A nanobody against a bacterial ferredoxin domain

The target is a (2Fe-2S) ferredoxin domain-containing protein from a Bacillota bacterium. The site combines a strand with an adjoining helical surface rich in arginine. Every structure and binding effect described here is computed, not measured.

Target sequence: MSMKSIGELERIRREAAADIGLRVARSRATFVVHMGTDGLAAGARDVMVAILDELKRQGLTDCLVTQTDVTGLHARPPVVDLLIPGQASLTYTGVTPEDARRIVVRHLVGARAAAGQ

Starting nanobody: QVKLEESGGGSVQTGGSLRLTCAASGRTISTYAVGWFRQAPGKEREFVSGISIDGSTTGYADSVKGRFTISRDNAKNTVDLQMNSLKPEDTAIYYCAAERESDIPIFDSDADYWGQGTQVTVSS

Computed backbone of the complex, before any changes:
């Protein structure tokens, strides 16, 4: 059994980070749900479920939904970051599950999605 | 049709604060989502912050989150942008915009109604 060197482990980490970056860049949109203690207490899990369900309902298979534990933002939870390639990043605060569904639809479905190409 | 007028702009040093107000007339603002946009010289207009019709959900550009806070007061028919920890790169003309019956905060420049703008200048 061979042990991985420190250099090998750092290379593996760098390759994993690059893969995530490629998936984000290839995705039509990436939703980052803040799952720190304040977010979870405010219902962030329900928000994430709503995003995933609305993406499924709309047939959008090219989007990424992920989470972060970082809570350095002094904002009313739940907090969701929206990353769309070629656009400035957005942060929504105070997001309800119903708002999360509307955010999916408004950004990715219909006339605004077509206008935004 | 609603008419929008921005106020509260001015000059401030880096680290300072300003509060912008978007006052509506002609119609109540209560059925509109409202957003703030800005345009620096030689740049395209960019989204800054938005607030939903009922005020429960807000949105922020990454460059201002944690520093700016949007709020609305339907009784006064206003939407405010509190700008703290201001930086020279926040220097721009700030516009408020309104979109009728939008369920989420405004995030792009498709809005139906626009104010004339107010200048914000942040010196180093």
């Amino acid at each position: 059994m061979s042990m991985k060197s420190i250099g090998e482990l750092e290379r593996i980490r760098r390759e994993a980070a690059a893969d995530i970056g490629l998936r984000v860049a290839r995705s039509r949109a990436t939703f980052v749900v803040h799952m720190g203690t304040d977010g979870l207490a405010a219902g962030a899990r329900d928000v994430m479920v709503a995003i995933l369900d609305e993406l499924k309902r709309q047939g959008l298979t090219d989007c990424l939904v992920t989470q972060t534990d970082v809570t350095g933002l002094h904002a009313r939870p739940p907090v969701v970051d929206l990353l769309i390639p070629g656009q400035a990043s957005l942060t929504y605060t105070g997001v309800t599950p119903e708002d999360a569904r509307r955010i999916v639809v408004r950004h990715l479905v219909g006339a605004r999605a077509a206008a935004g190409q | 049709q609603v008419k929008l007028e921005e106020s509260g702009g001015g000059s401030v040093q880096t680290g300072g604060s300003l509060r912008l107000t978007c006052a509506a007339s002609g119609r109540t603002i209560s059925t509109y989502a409202v957003g703030w946009f800005r345009q620096a010289p030689g740049k395209e207009r960019e989204f800054v912050s938005g607030i939903s019709i009922d005020g429960s959900t807000t949105g922020y550009a990454d460059s201002v989150k944690g520093r700016f806070t949007i709020s609305r007061d339907n009784a006064k028919n206003t939407v405010d942008l509190q700008m703290n920890s201001l930086k020279p790169e926040d220097t721009a003309i700030y516009y408020c915009a309104a979109e009728r019956e939008s369920d989420i905060p405004i995030f792009d420049s498709d809005a139906d109604y626009w104010g004339q703008g107010t200048q914000v200048t942040v010196s180093s």

Numbering is sequential along each chain, with no antibody scheme. Initially, the binder's CDR2 and nearby framework make backbone hydrogen bonds with target S89, T91 and T93, while CDR3 meets target R102, R106 and R112. Each design is made from and compared with the best so far, the incumbent. Replacements are always in the binder.

Q: Binder E99, in CDR3, forms a salt bridge with target R106. What does E99Y do?

A: The design is predicted to bind far worse, and it cannot be placed reliably on the target. Lost charge, added bulk or both may be responsible.

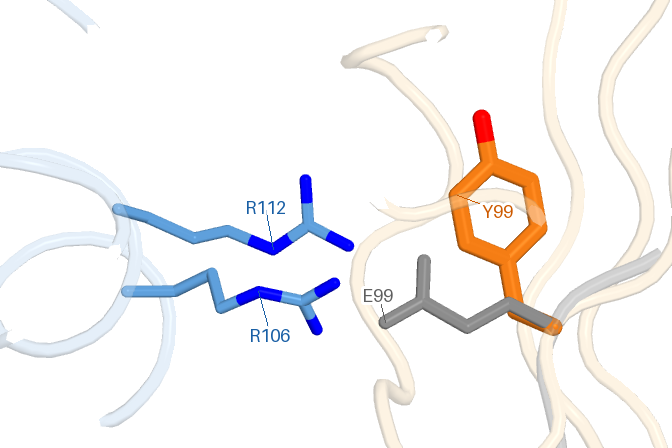
E99Y laid onto the earlier design's pose near target R106 and R112, with the old side chain gray, the new one orange and target residues blue. Only one of the repeated predictions is pictured each time, with dashes for its possible hydrogen bonds; the text follows the consensus of the predictions, so the two can differ.

Q: In CDR2, G55 grazes target R76 and the S56 backbone hydrogen-bonds to it. In CDR3, F107 rests against target R106, H107 and R112. How do G55L, S56A and F107L fare together?

A: Predicted binding is far worse. No dependable pose emerges, and the blame cannot be assigned to any one replacement.

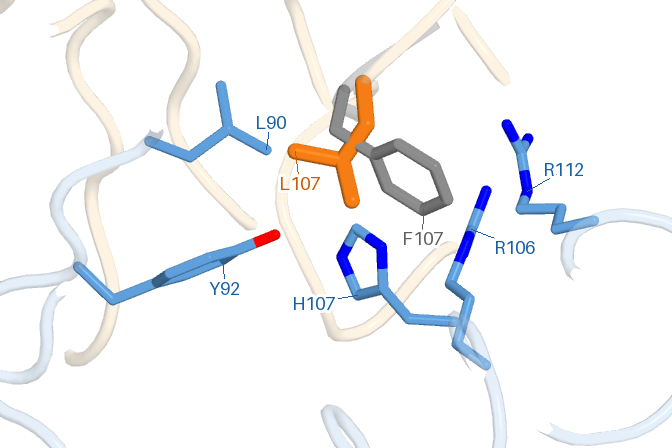
F107L beside target L90, Y92, R106, H107 and R112.

Q: What happens with S56T alone, at the residue whose backbone bonds to target R76?

A: It is predicted to bind about equally well, so the incumbent stays. Threonine only brushes target R76, T93 and G94, which suggests the original hydrogen bond matters little.

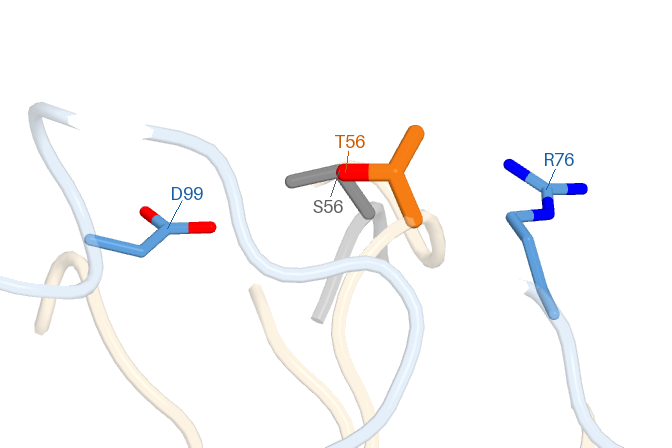
S56T with target R76 and D99.

Q: T58, in CDR2, pairs backbone to backbone with target T93 and also hydrogen-bonds to it through its side chain. What is the effect of T58A?

A: This design is predicted to bind far better and becomes the incumbent. The side-chain bond goes, but the backbone pairing survives. A smaller residue may let the two backbones settle together more comfortably.

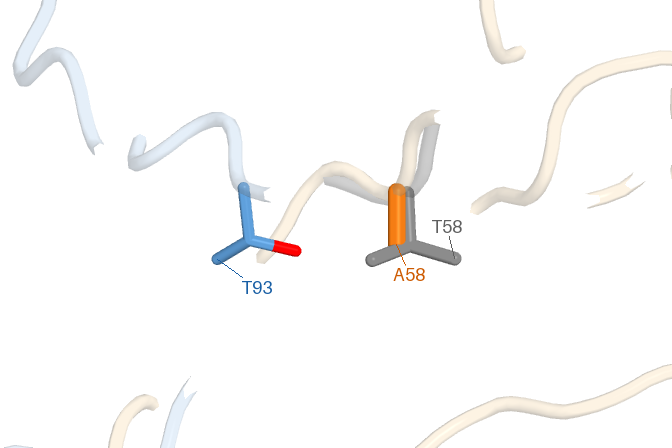
T58A next to target T93.

Q: P105, in CDR3, lies against target Y92. How does P105K compare?

A: Far worse binding is predicted, with no trustworthy pose. Lysine removes a ring that may shape the loop, and it brings positive charge toward an arginine-rich surface; either could be costly.

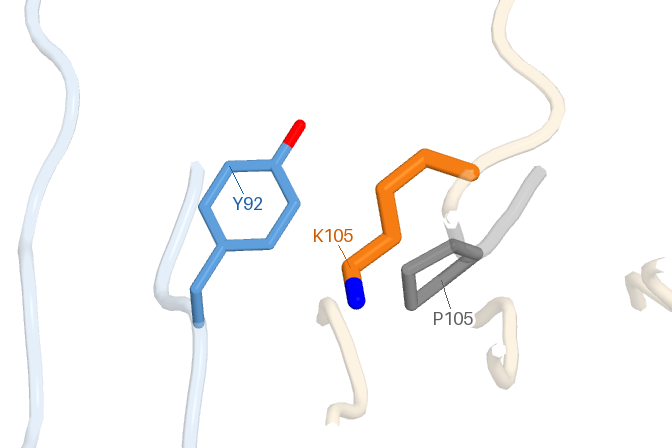
P105K next to target Y92.

Q: In the incumbent, G55 of CDR2 has no lasting contact with the target. What follows from G55W?

A: The design is predicted to bind far worse. Tryptophan finds no lasting contact either, and the hydrogen bond from binder S102 to target R106 disappears. Local contacts do not explain this, though the loop may need glycine's flexibility.

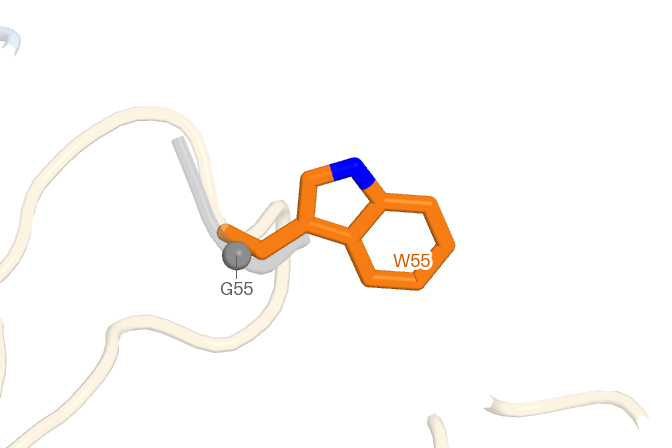
G55W, with no target residue near enough to be drawn.

Q: T57, in CDR2, hydrogen-bonds to target D99 and the G94 backbone, and touches V95. In CDR3, F107 now meets target R106 and H107, while S109 has no regular partner. What do T57L, F107I and S109P do together?

A: The combination is predicted to bind better, and all three are carried forward. L57 nestles against target Y92, V95 and D99, I107 meets target H107 and R112, and P109 remains unengaged. Binder E99 loses its salt bridge to target R106, so that bridge appears dispensable here. Nonpolar packing or a stiffer CDR3 may help, but no single replacement can take the credit.

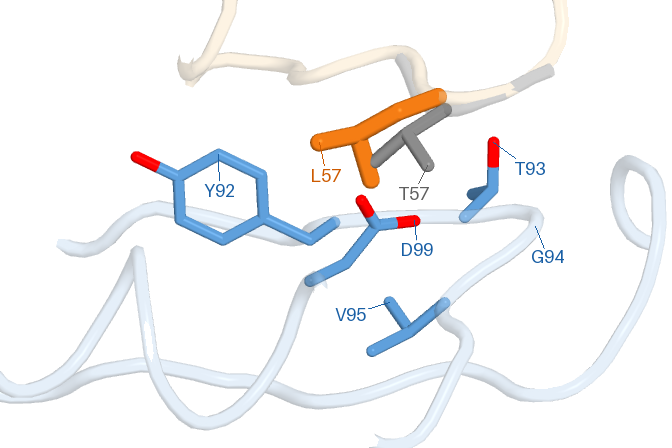
T57L among target Y92, T93, G94, V95 and D99.

Q: I104, in CDR3, leans on target R102 and R106. What does I104Q bring?

A: Predicted binding becomes far worse. Glutamine keeps the contact with R106 but loses R102, although binder I106 now reaches target L90 and Y92. A polar amide probably suits the hydrocarbon stems of these arginines poorly.

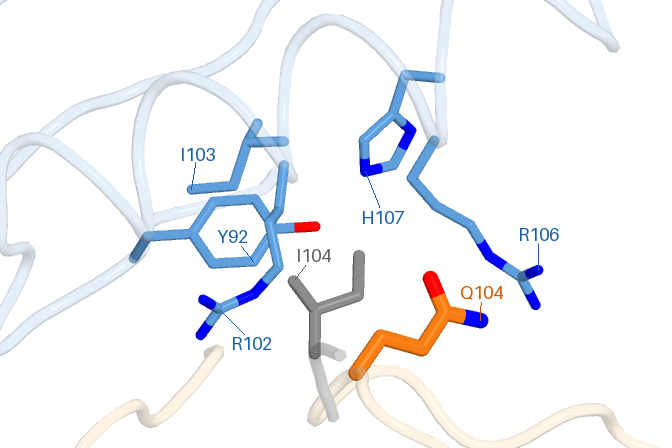
I104Q among target Y92, R102, I103, R106 and H107.

Q: Starting from the same isoleucine, against target R102 and R106, what does I104L bring?

A: With leucine the design is predicted to bind better, making it the incumbent. L104 touches target I103 as well as both arginines, and the backbone of binder P105 gains a hydrogen bond to target R106. Leucine stays nonpolar but branches farther from the backbone, which seems to fit this helix more closely.

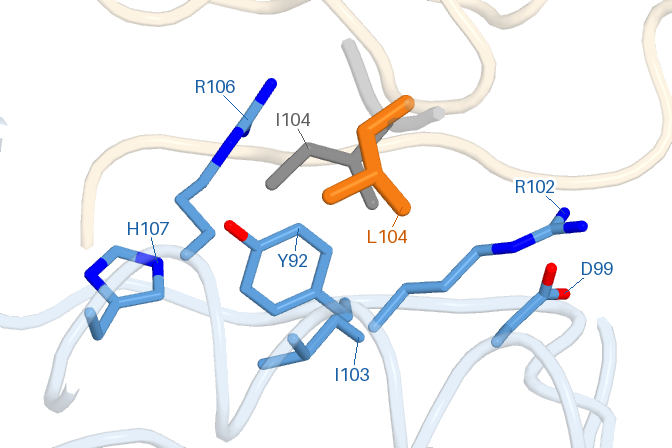
I104L among target Y92, D99, R102, I103, R106 and H107.

Q: I107, in CDR3, now sits against target R106 and R112. How does I107W fare?

A: It is predicted to bind far worse. Tryptophan contacts target L90 and H107 instead, and binder D103 stops packing against target R102. Binder S56 and P105 regain contacts with target R76 and Y92, respectively, but the large ring probably shifts CDR3 away from its preferred fit.

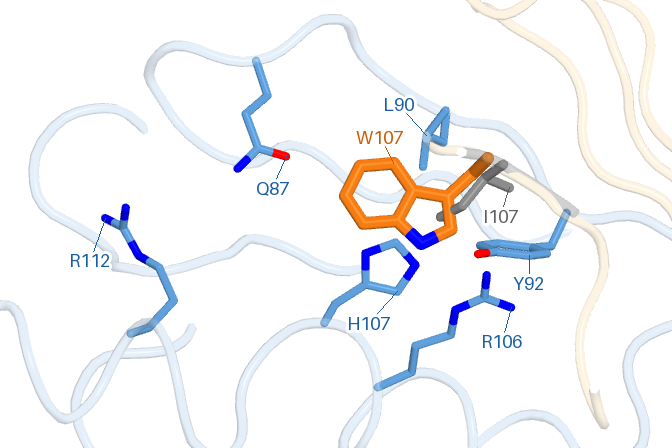
I107W among target Q87, L90, Y92, R106, H107 and R112.

Q: G59, in CDR2, only skims target T91 and Y92. What is the result of G59Y?

A: The prediction is for far worse binding. Tyrosine lies against target Y92, and some contacts appear elsewhere, but binder I107 gives up target R106 and gains L90. Position 59 is flanked by residues that pair with the target strand, so there may be little room for a ring.

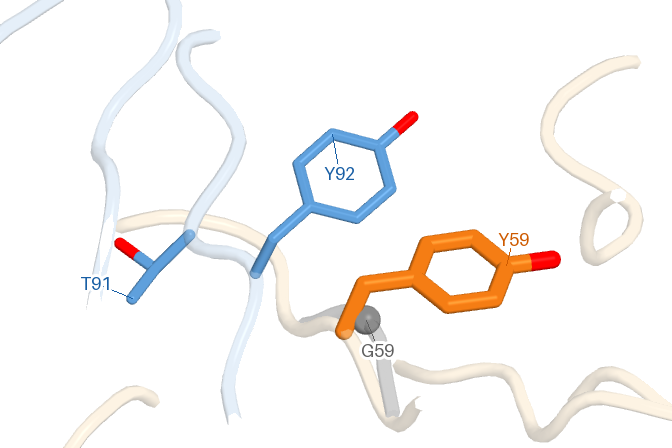
G59Y beside target T91 and Y92.

Q: What about G59E, at the same glycine near target T91 and Y92?

A: This design is predicted to bind worse. Glutamate touches and hydrogen-bonds to target Y92 and forms a salt bridge with target R106. These attractive contacts do not explain the outcome; crowding or the cost of burying a charge may outweigh them.

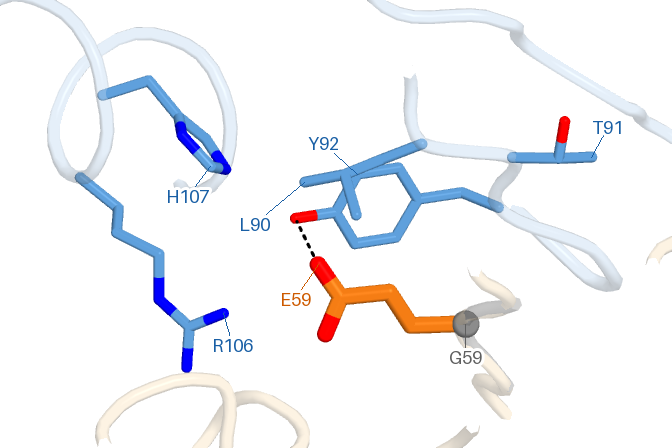
G59E with target L90, T91, Y92, R106 and H107.

Q: In CDR3, D103 packs and forms a salt bridge with target R102, L104 contacts target R102, I103 and R106, and I107 contacts target R106 and R112. What comes of D103N, L104D and I107P?

A: Together they are predicted to bind far worse. N103 and P107 keep only glancing contacts, while D104 retains just R106, now with a salt bridge. Binder P105 loses its backbone bond to that arginine. Despite some gains elsewhere, the looser hold on the helical surface is a likely cause, though the individual effects cannot be separated.

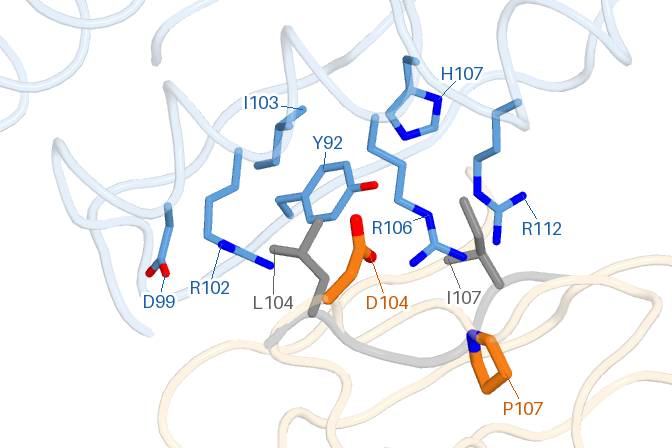
L104D and I107P with target Y92, D99, R102, I103, R106, H107 and R112.

Q: In CDR2, S56 brushes target R76, T93 and G94, L57 rests on target Y92, V95 and D99, and A58 pairs with the target T93 backbone. How do S56N, L57Y and A58F compare?

A: Binding is predicted to be far worse, and the pose is uncertain. Neighboring aromatic rings could crowd the strand pairing, but no replacement is isolated here.

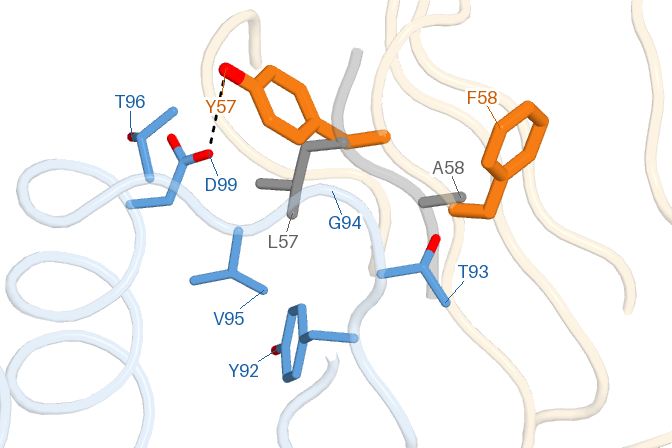
L57Y and A58F along target Y92, T93, G94, V95, T96 and D99.

Q: What does A58V alone do, at the backbone pairing with target T93?

A: Valine is predicted to bind worse than alanine. The pairing holds, but binder I107 loses contact with target R106. Valine and the original threonine both branch close to the backbone, suggesting that such bulk is unwelcome here.

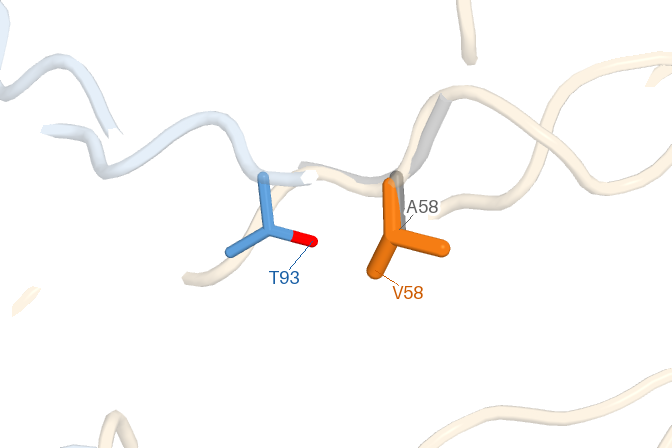
A58V next to target T93.

Q: In CDR3, D103 forms a salt bridge with target R102, the P105 backbone bonds to target R106, and I107 touches target R106 and R112. What happens with D103V, P105D and I107E?

A: The design is predicted to bind far worse and has no reliable pose. New acids near arginines evidently cannot make up for removing a salt bridge, a proline and a nonpolar side chain at once, though which loss matters most is unknown.

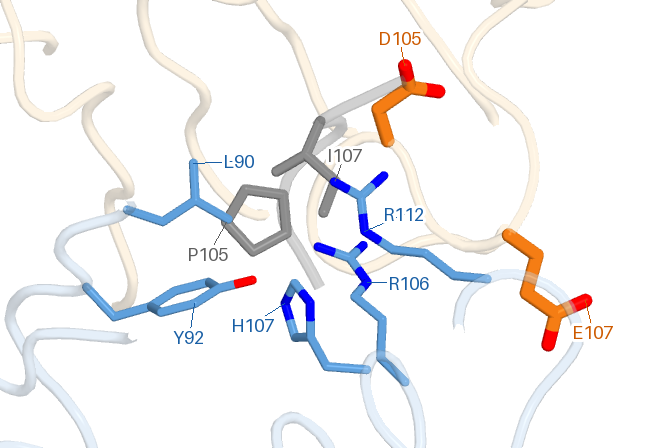
I107E and P105D laid onto the earlier design's pose near target L90, Y92, R106, H107 and R112.

The best design overall carries T57L, T58A, I104L, F107I and S109P. It is predicted to bind far better than the starting nanobody, with a confidently modelled interface.

Final nanobody: QVKLEESGGGSVQTGGSLRLTCAASGRTISTYAVGWFRQAPGKEREFVSGISIDGSLAGYADSVKGRFTISRDNAKNTVDLQMNSLKPEDTAIYYCAAERESDLPIIDPDADYWGQGTQVTVSS

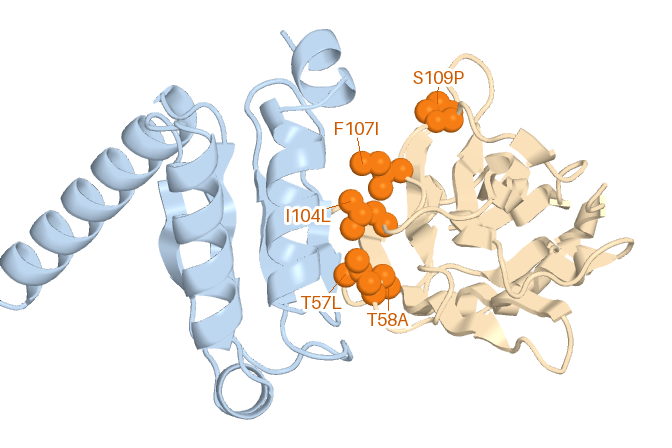
The final complex, with the target pale blue, the binder pale orange and side chains that differ from the start as orange spheres.

Along the target strand, the predictions favor close backbone pairing from binder A58, Y60 and D62 to target T93, T91 and S89, with alanine at 58 and glycine at 59. Binder F47 covers target L90, and binder K65 forms a salt bridge with target D81, though neither is varied. Binder L57 supplies nonpolar contact with target Y92 and V95, but is tested only in combination.

On the helical surface, the predictions favor leucine at binder 104 against target R102, I103 and R106, proline at 105, and isoleucine over tryptophan at 107. Binder D103 and D108 flank these residues, pairing with target R102 and R112. The predictions argue against bulk at binder 55, 58 and 59, tyrosine at 99, polar residues at 104 and lysine at 105. They reward a close fit more consistently than extra hydrogen bonds or salt bridges.